Designing a minibinder for a Rhizobium thermonuclease family protein

The target is a thermonuclease family protein from Rhizobium, possibly a single domain of it.

Target sequence: MKPIQIGTTIFALLVFWRPMPAEAASLAREEIAGPIPAELVSVVDGDTLLVTARPWPQHRIAVLVRIRGIDTPELKSKCNGERALAELARKRLTDFLAEGEGRGLALSQISGDKYFGRVVADVSRSDGSDAASMLLSAGLAVTYQGGKKSRPVCTD

Starting binder, 72 residues: HEEEEREELIEEIRQKMMEFAESFAEYIRENPGLDPEEVARYMEIFGFFMGNYFDLLLALLEEDEDEDEDDG

Co-folded model of the target and the binder:
């Protein structure tokens, strides 16, 4: 039996390696319904998380997930206010996903992303609660469908 | 350096593809009682992730080729 090597760092580096040619980018529009059960590994920022997904029982893969339909403040913003909101969004998402008391996550409506190792998906807790909806109602995300991102005016 | 890291990534991707396919085949073989809808859903998920591996492998092979030509 070969040892399972889950190289989270190596997959992150692969994500920056290559956007695909236009024909391969058409795969990013195809979508599978799921659900795919997953467990949280870490929250990267308010709209991106690393999970261990289980495409079928007893198999685990590391997957970066971009939460569909939202944009959250940038952790690396030079604006103090935006960074503070970014940290709050990350913390609230972390707390939200941990609240299931050992419960897993579900990924659904899953599509490829222009970076390997990352997918765009709806993310829910086992109780059906949707992560994007939580962040939107908390005022920590705005709707985002692709294209140009809206940014708040910095009031530093 | 960069070429060595790229070759290591290509081999790691190939290994992950083999492990993914073997794991899927074993799961299907060990679970002959899955109904057709379950099998179809797992096959769809398998195809989605395997396609991602394949696309990445192709991109790495094209990047190697482009780098050689750009230094010409």
């Amino acid at each position: 039996m070969k040892p399972i090597q889950i190289g989270t760092t190596i997959f992150a580096l692969l994500v920056f390696w290559r956007p695909m040619p236009a024909e391969a980018a058409s795969l990013a529009r195809e979508e599978i319904a799921g659900p795919i059960p997953a467990e949280l590994v870490s929250v990267v920022d308010g709209d991106t998380l690393l999970v261990t997904a289980r495409p079928w029982p007893q198999h685990r893969i590391a997957v970066l997930v971009r939460i569909r339909g939202i944009d959250t403040p940038e952790l690396k913003s030079k604006c103090n206010g935006e960074r503070a909101l970014a940290e709050l969004a990350r913390k609230r998402l972390t707390d939200f996903l941990a609240e299931g008391e050992g419960r897993g996550l579900a990924l659904s409506q899953i599509s490829g992303d222009k970076y390997f190792g990352r997918v765009v998906a709806d993310v829910s807790r086992s109780d059906g609660s949707d992560a994007a909806s939580m962040l939107l109602s908390a005022g920590l995300a705005v709707t985002y469908q692709g294209g140009k991102k809206s940014r708040p005016v910095c009031t530093d | 350096h960069e070429e060595e890291e790229r070759e290591e990534l290509i081999e790691e991707i190939r290994q992950k593809m083999m492990e993914f396919a073997e794991s899927f085949a074993e799961y299907i073989r060990e679970n002959p009682g899955l109904d057709p809808e379950e099998v179809a859903r797992y096959m769809e998920i398998f195809g989605f992730f395997m396609g991602n591996y394949f696309d990445l492998l192709l991109a790495l092979l094209e990047e190697d080729e482009d780098e050689d030509e750009d230094d010409g």

The site combines strand residues Ile36, Ile61, Val63 and Val119 with loops carrying Ile32, Pro55 to His59, Ile110 to Asp113, and Phe116. The binder meets it with two helices. All structures and outcomes here are computed predictions, not laboratory measurements. Replacements are always in the binder, and the starting design is the first running best.

Design 1. Phe24His + Phe46Trp gives a predicted loss and is dropped. Both positions still contact target Trp56, but the binder moves, separating its Tyr42 from target Pro55 and its Asn52 from target Phe116. A more polar ring at 24 or a bulkier one at 46 may fit less well around the tryptophan.

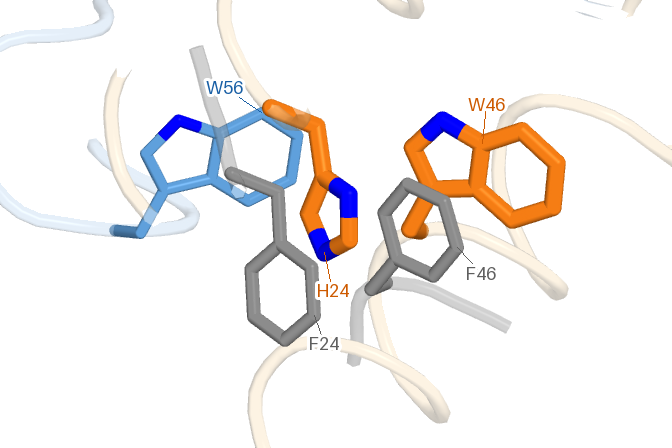
Phe24His and Phe46Trp beside target Trp56, with old side chains gray, new ones orange and target residues blue. The close-ups each come from a single predicted structure, whose polar contacts are dashed; the text follows the consensus of the predictions, so the two can differ.

Design 2. With Glu12Leu + Phe24Met, predicted binding is much weaker, and the pair is discarded. No reliable complex emerges. Binder Glu12 only grazed target Gly7, whereas Phe24 lay against target Trp56, so losing that aromatic ring is the likelier cause.

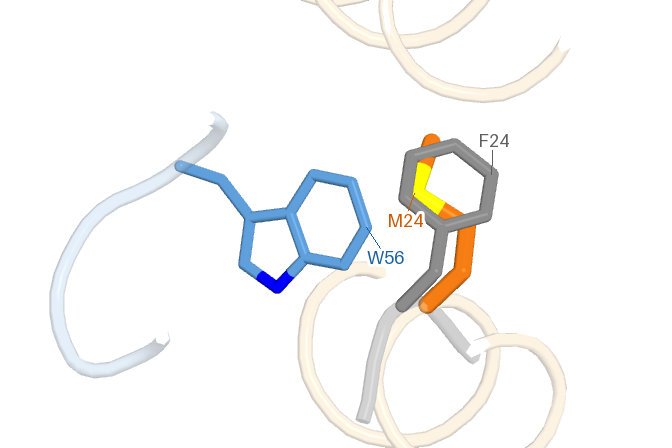
Phe24Met near target Trp56, overlaid on the earlier pose.

Design 3. Phe46Asn + Glu63Ile is predicted to destabilize the complex greatly and is not kept. The binder's placement becomes uncertain. A small polar amide replaces a ring that touched target Trp56, and isoleucine cannot form Glu63's salt bridge to target Arg18. Either could contribute.

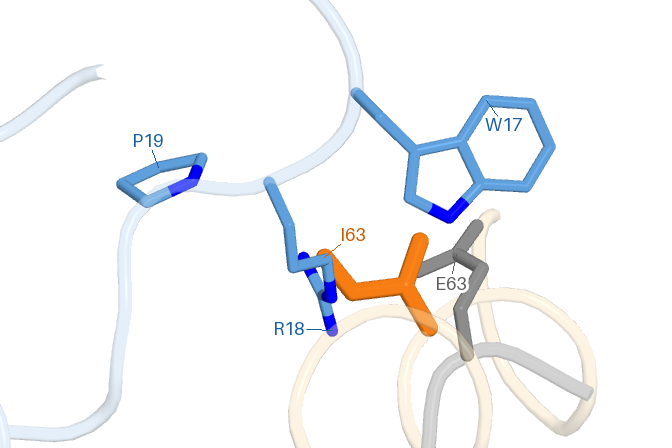
Glu63Ile near target Trp17, Arg18 and Pro19, overlaid on the earlier pose.

Design 4. Phe49Asn + Asp66Asn brings a large predicted loss and is set aside. No dependable binding arrangement is found. Binder Phe49, in the second helix, covered target Ile36, Ile61 and Val63, hydrophobic residues that offer asparagine little. Asp66, in a loop, had no lasting contact and is the less likely cause.

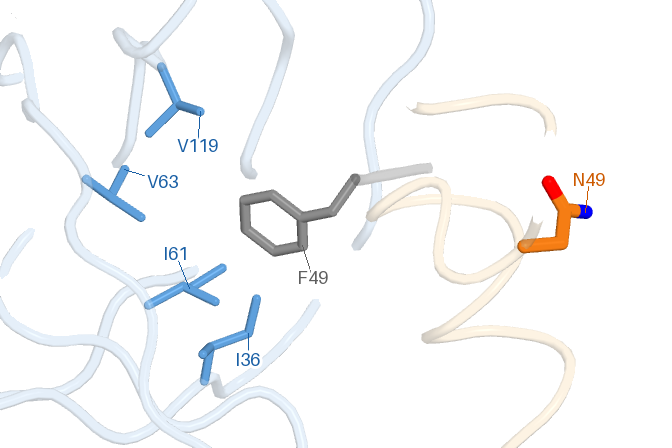
Phe49Asn near target Ile36, Ile61, Val63 and Val119, overlaid on the earlier pose.

Design 5. Leu9Met + Tyr27Asn is predicted to diminish binding, so the running best stands. Binder Tyr27 spanned target Trp56 and Pro57, while asparagine reaches only Trp56. Position 9 loses a faint contact with target Leu14, and binder Tyr42 leaves target Pro55 as the binder shifts. Proline sits well against aromatic rings, which may explain the loss.

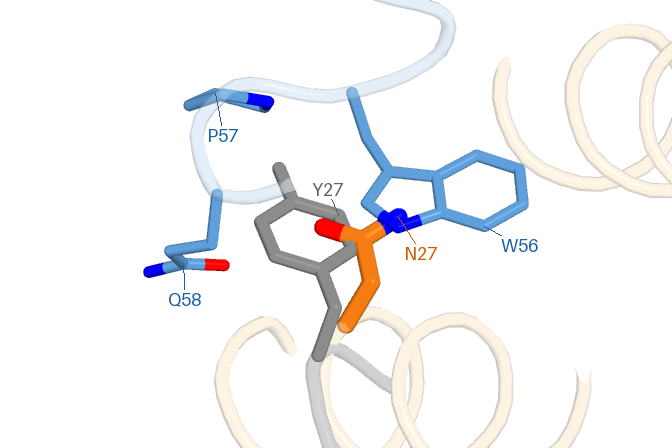
Tyr27Asn beside target Trp56, Pro57 and Gln58.

Design 6. The modelled interaction gets far weaker with Phe24Asn + Tyr27Trp, which is dropped. The complex cannot be placed with confidence. Both first-helix positions touched target Trp56, and Tyr27 also met Pro57. Polarity at 24, extra bulk at 27, or both may disturb this cluster.

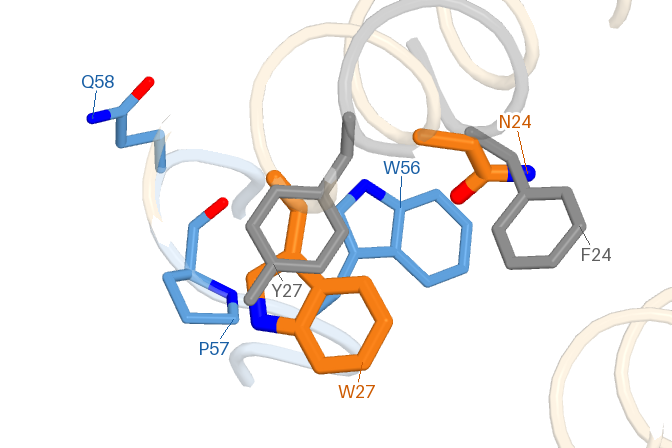
Phe24Asn and Tyr27Trp near target Trp56, Pro57 and Gln58, overlaid on the earlier pose.

Design 7. Gln15Glu + Phe24Val is predicted to diminish binding sharply and is discarded. Again no trustworthy complex forms. Binder Gln15 had no persistent contact, which points toward position 24. Valine is hydrophobic, but it is short, less suited to a helix, and probably unable to cover target Trp56 as a ring does.

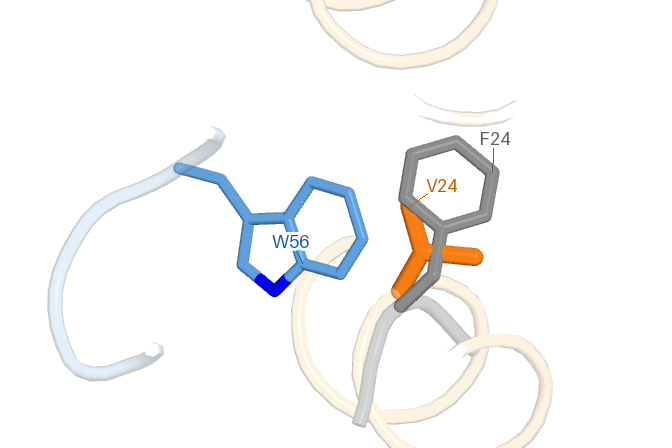
Phe24Val near target Trp56, overlaid on the earlier pose.

Design 8. Ser23Ala + Glu63Tyr leaves predicted binding about the same and is not adopted. The binder gives up Ser23's hydrogen bonds to target Trp56 and His59 and Glu63's salt bridge to target Arg18. It also shifts, losing contacts with target Pro55 and Phe116. Those polar bonds appear dispensable, which makes Phe46Asn the stronger suspect in design 3.

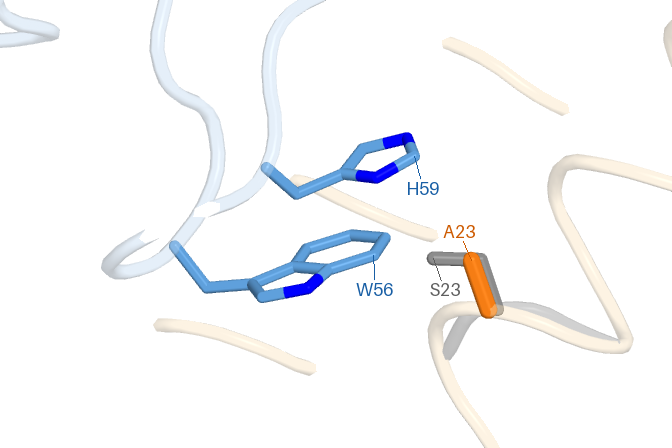
Ser23Ala beside target Trp56 and His59, with the old binder overlaid on the new pose.

Design 9. Phe20Leu + Ser23Gly yields a predicted gain and becomes the running best. Binder Phe20 touched target Pro55, Trp56, His59 and Ile61, whereas leucine keeps only Trp56. Glycine gives up serine's hydrogen bonds and just brushes Trp56 and His59. Binder Tyr42 and Asn52 also lose target Pro55 and Phe116, respectively. These losses do not explain the gain, though smaller side chains may let the first helix settle better: its Leu9 now reaches target Phe116.

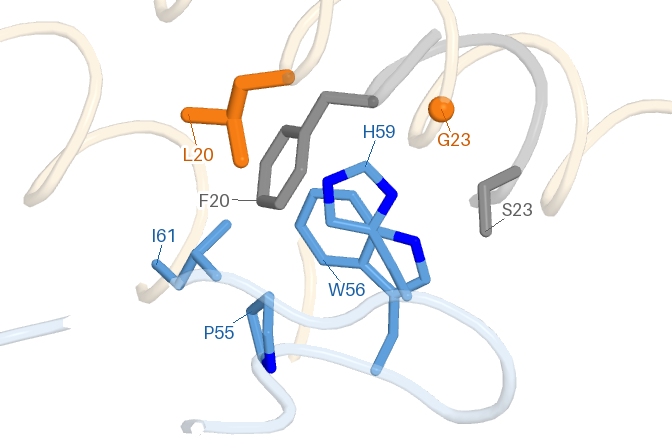
Phe20Leu and Ser23Gly beside target Pro55, Trp56, His59 and Ile61.

Design 10. Leu9Phe + Phe48Val is predicted to destabilize the complex severely and is not kept. The binder has no reliable position. Its Phe48 lay among target Ile32, Ile110, Ser111, Gly112 and Val119, a pocket valine is probably too small to fill. A larger residue at 9 could also crowd target Phe116.

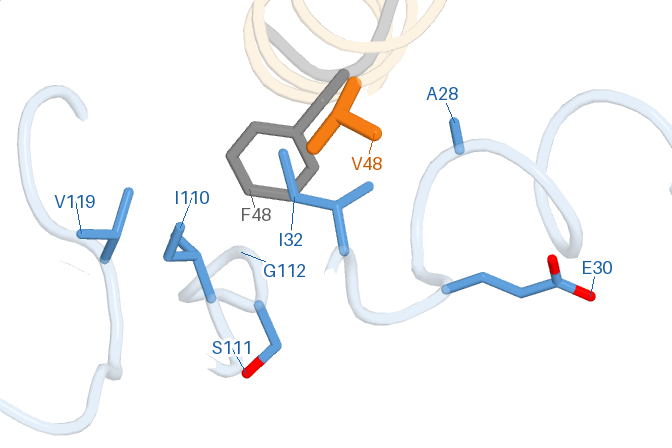
Phe48Val near target Ile32, Ile110, Ser111, Gly112 and Val119, overlaid on the earlier pose.

Design 11. Gly47Ser + Leu56Lys is predicted to boost binding and is carried forward as the running best. The binder shifts, and position 56 keeps target Phe116 but releases target Lys114. Position 47 has no lasting contact before or after. Serine may steady the second helix, and lysine may benefit from the nearby negative charge of target Asp113, but the contacts establish neither explanation.

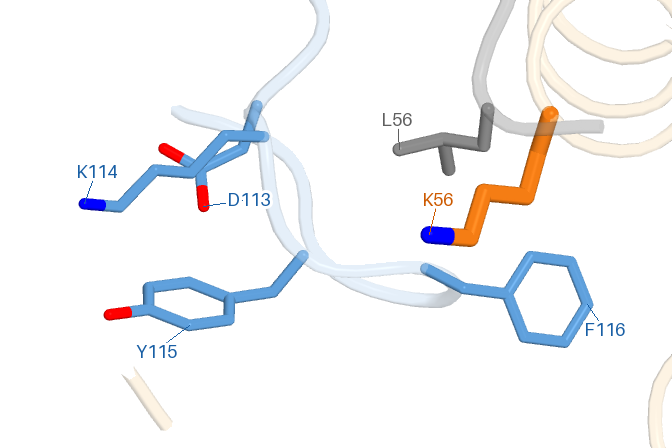
Leu56Lys beside target Asp113, Lys114, Tyr115 and Phe116.

Design 12. Predicted binding is essentially unchanged by Asp55Ser + Glu62Ile, and the running best stays. Position 55 loses a marginal contact with target Leu27, and 62 stays clear of the interface. As the binder moves, its Glu12 reaches target Phe116 and its Lys56 hydrogen-bonds to the backbone of target Asp113, without evident benefit.

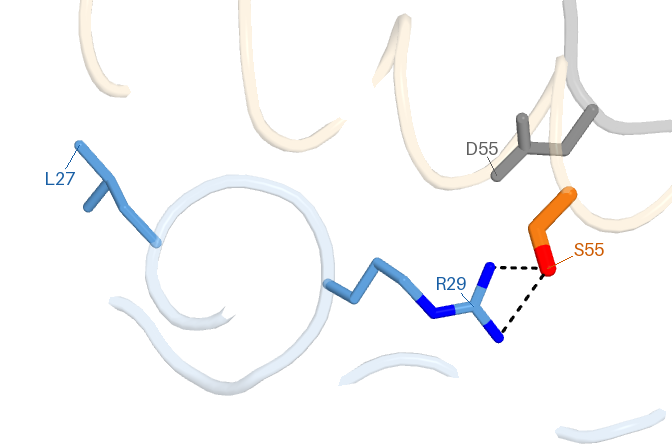
Asp55Ser near target Leu27 and Arg29.

Design 13. Met18Arg + Ala59Gly makes no appreciable predicted difference and is not adopted. Neither helical position holds a contact before or after, which probably explains the tolerance. Binder Glu12 again picks up target Phe116.

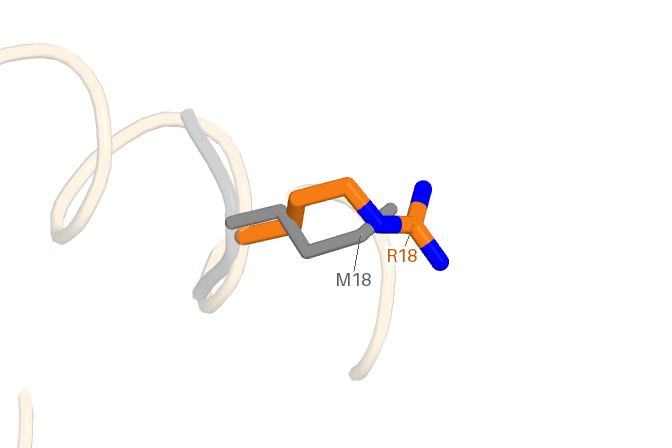
Met18Arg, with no target residue close enough to draw.

Design 14. The modelled interaction holds level with Glu11Ala + Tyr27Phe, so the pair is left behind. Phenylalanine keeps both target Trp56 and Pro57, suggesting that the ring matters at 27 and the hydroxyl does not. Position 11 remains off the interface, and binder Phe49 loses target Val63.

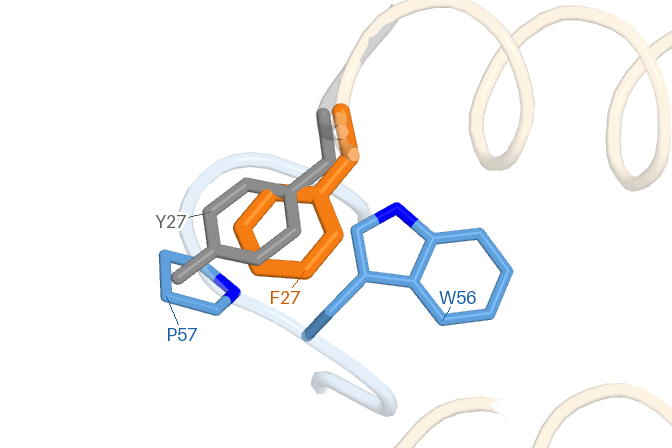
Tyr27Phe beside target Trp56 and Pro57, with the old binder overlaid on the new pose.

Design 15. Ile45Tyr + Asp55Ser produces neither a predicted gain nor a loss and is not kept. Tyrosine retains target Ile36 and Pro55 and adds Ile32 and Gly34, while serine loses the slight touch on target Leu27. The binder shifts, and its Phe49 trades target Val63 for Pro55. There seems to be room at 45, but no clear reward for filling it.

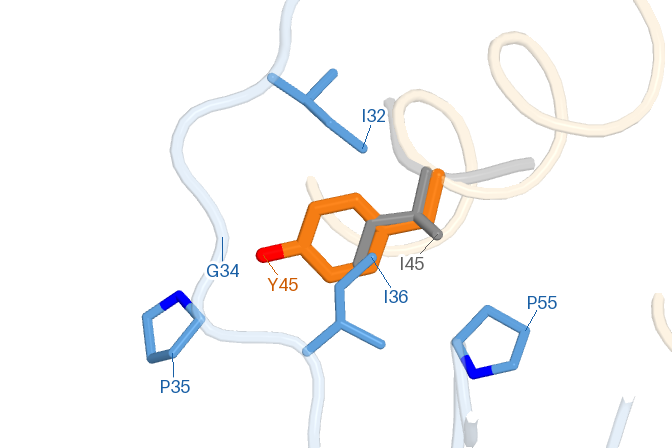
Ile45Tyr beside target Ile32, Gly34, Pro35, Ile36 and Pro55.

Design 16. Predicted binding is weaker with Phe24Leu + Glu44Phe, which is dropped. Leucine still meets target Trp56, but lacks a flat aromatic face. Binder Glu44 rested against target Ile32, whereas phenylalanine only skims Glu31 and Ile32. The binder moves, its Ile45 gaining target Ile32 and its Phe49 losing target Ile36. Either replacement could be responsible.

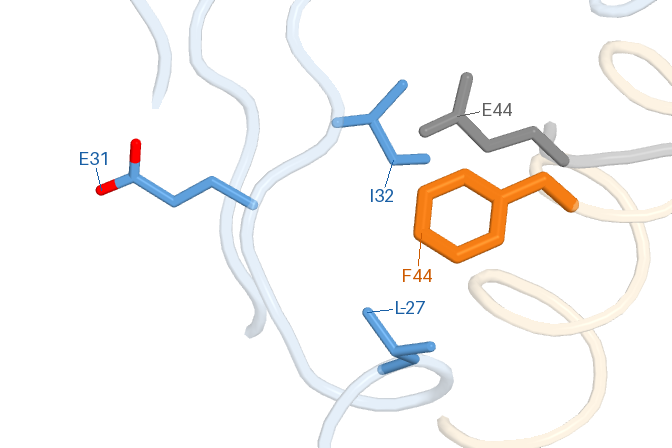
Glu44Phe near target Leu27, Glu31 and Ile32.

Design 17. Glu19Asp + Phe48Asp causes a large predicted loss and is discarded. Position 19 still grazes target His59, but aspartate at 48 keeps only target Ile32 from phenylalanine's pocket. The shifted binder loses Glu44's contact with target Ile32 and Phe49's with target Val63, although its Glu12 gains target Phe116. A short, charged side chain probably suits this largely nonpolar pocket badly.

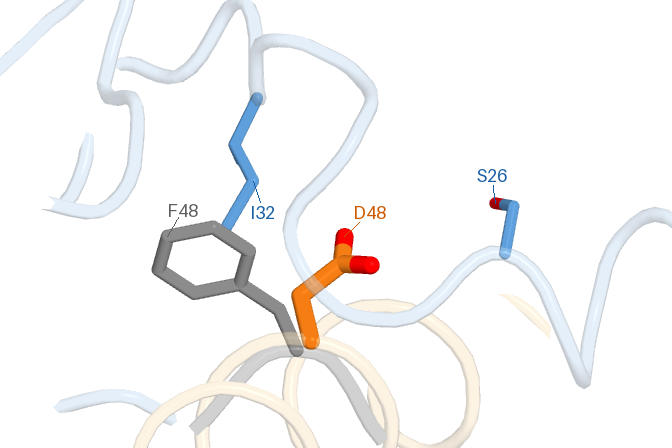
Phe48Asp near target Ser26 and Ile32, with the old binder overlaid on the new pose.

Design 18. Glu19Met + Phe46Tyr leaves the modelled interaction much as it was and is not adopted. Methionine, like glutamate, only brushes target His59. Tyrosine preserves the contact with target Trp56, presumably because the ring is the same size.

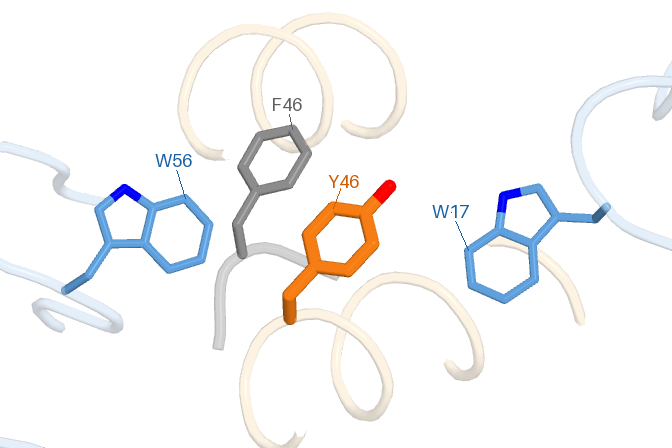
Phe46Tyr beside target Trp17 and Trp56.

The best design overall is design 11, carrying Phe20Leu + Ser23Gly + Gly47Ser + Leu56Lys. Its predicted binding is much stronger than the starting design's, and its interface is modelled with confidence.

Final sequence: HEEEEREELIEEIRQKMMELAEGFAEYIRENPGLDPEEVARYMEIFSFFMGNYFDKLLALLEEDEDEDEDDG

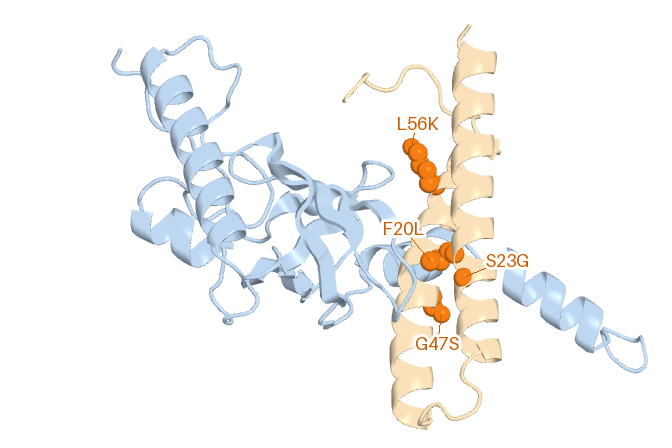
The final complex, with the target pale blue, the binder pale orange and side chains that differ from the start as orange spheres.

The predictions favor a hydrophobic interface, although paired replacements leave individual roles inferred. Target Trp56 is surrounded by binder Leu20, Phe24, Tyr27, Tyr42 and Phe46. Phenylalanine is favored at 24, where every alternative came with a predicted loss, while phenylalanine or tyrosine serves at 27 and 46. Binder Phe48 occupies the pocket between target Ile32, Ile110 to Gly112 and Val119, and Phe49 covers target Ile36, Ile61 and Val63. Both appear to need large nonpolar side chains, while neighboring 45 accepts isoleucine or tyrosine. Binder Leu9, Ile13, Lys16, Tyr53 and Lys56 gather around target Phe116.

The models also favor leucine at 20 paired with glycine at 23, and serine at 47 paired with lysine at 56. They argue against small or polar substitutes for the rings at 24, 27, 46, 48 and 49, and give no support to tryptophan at 27 or 46. Extra contacts or hydrogen bonds do not in themselves bring a predicted gain.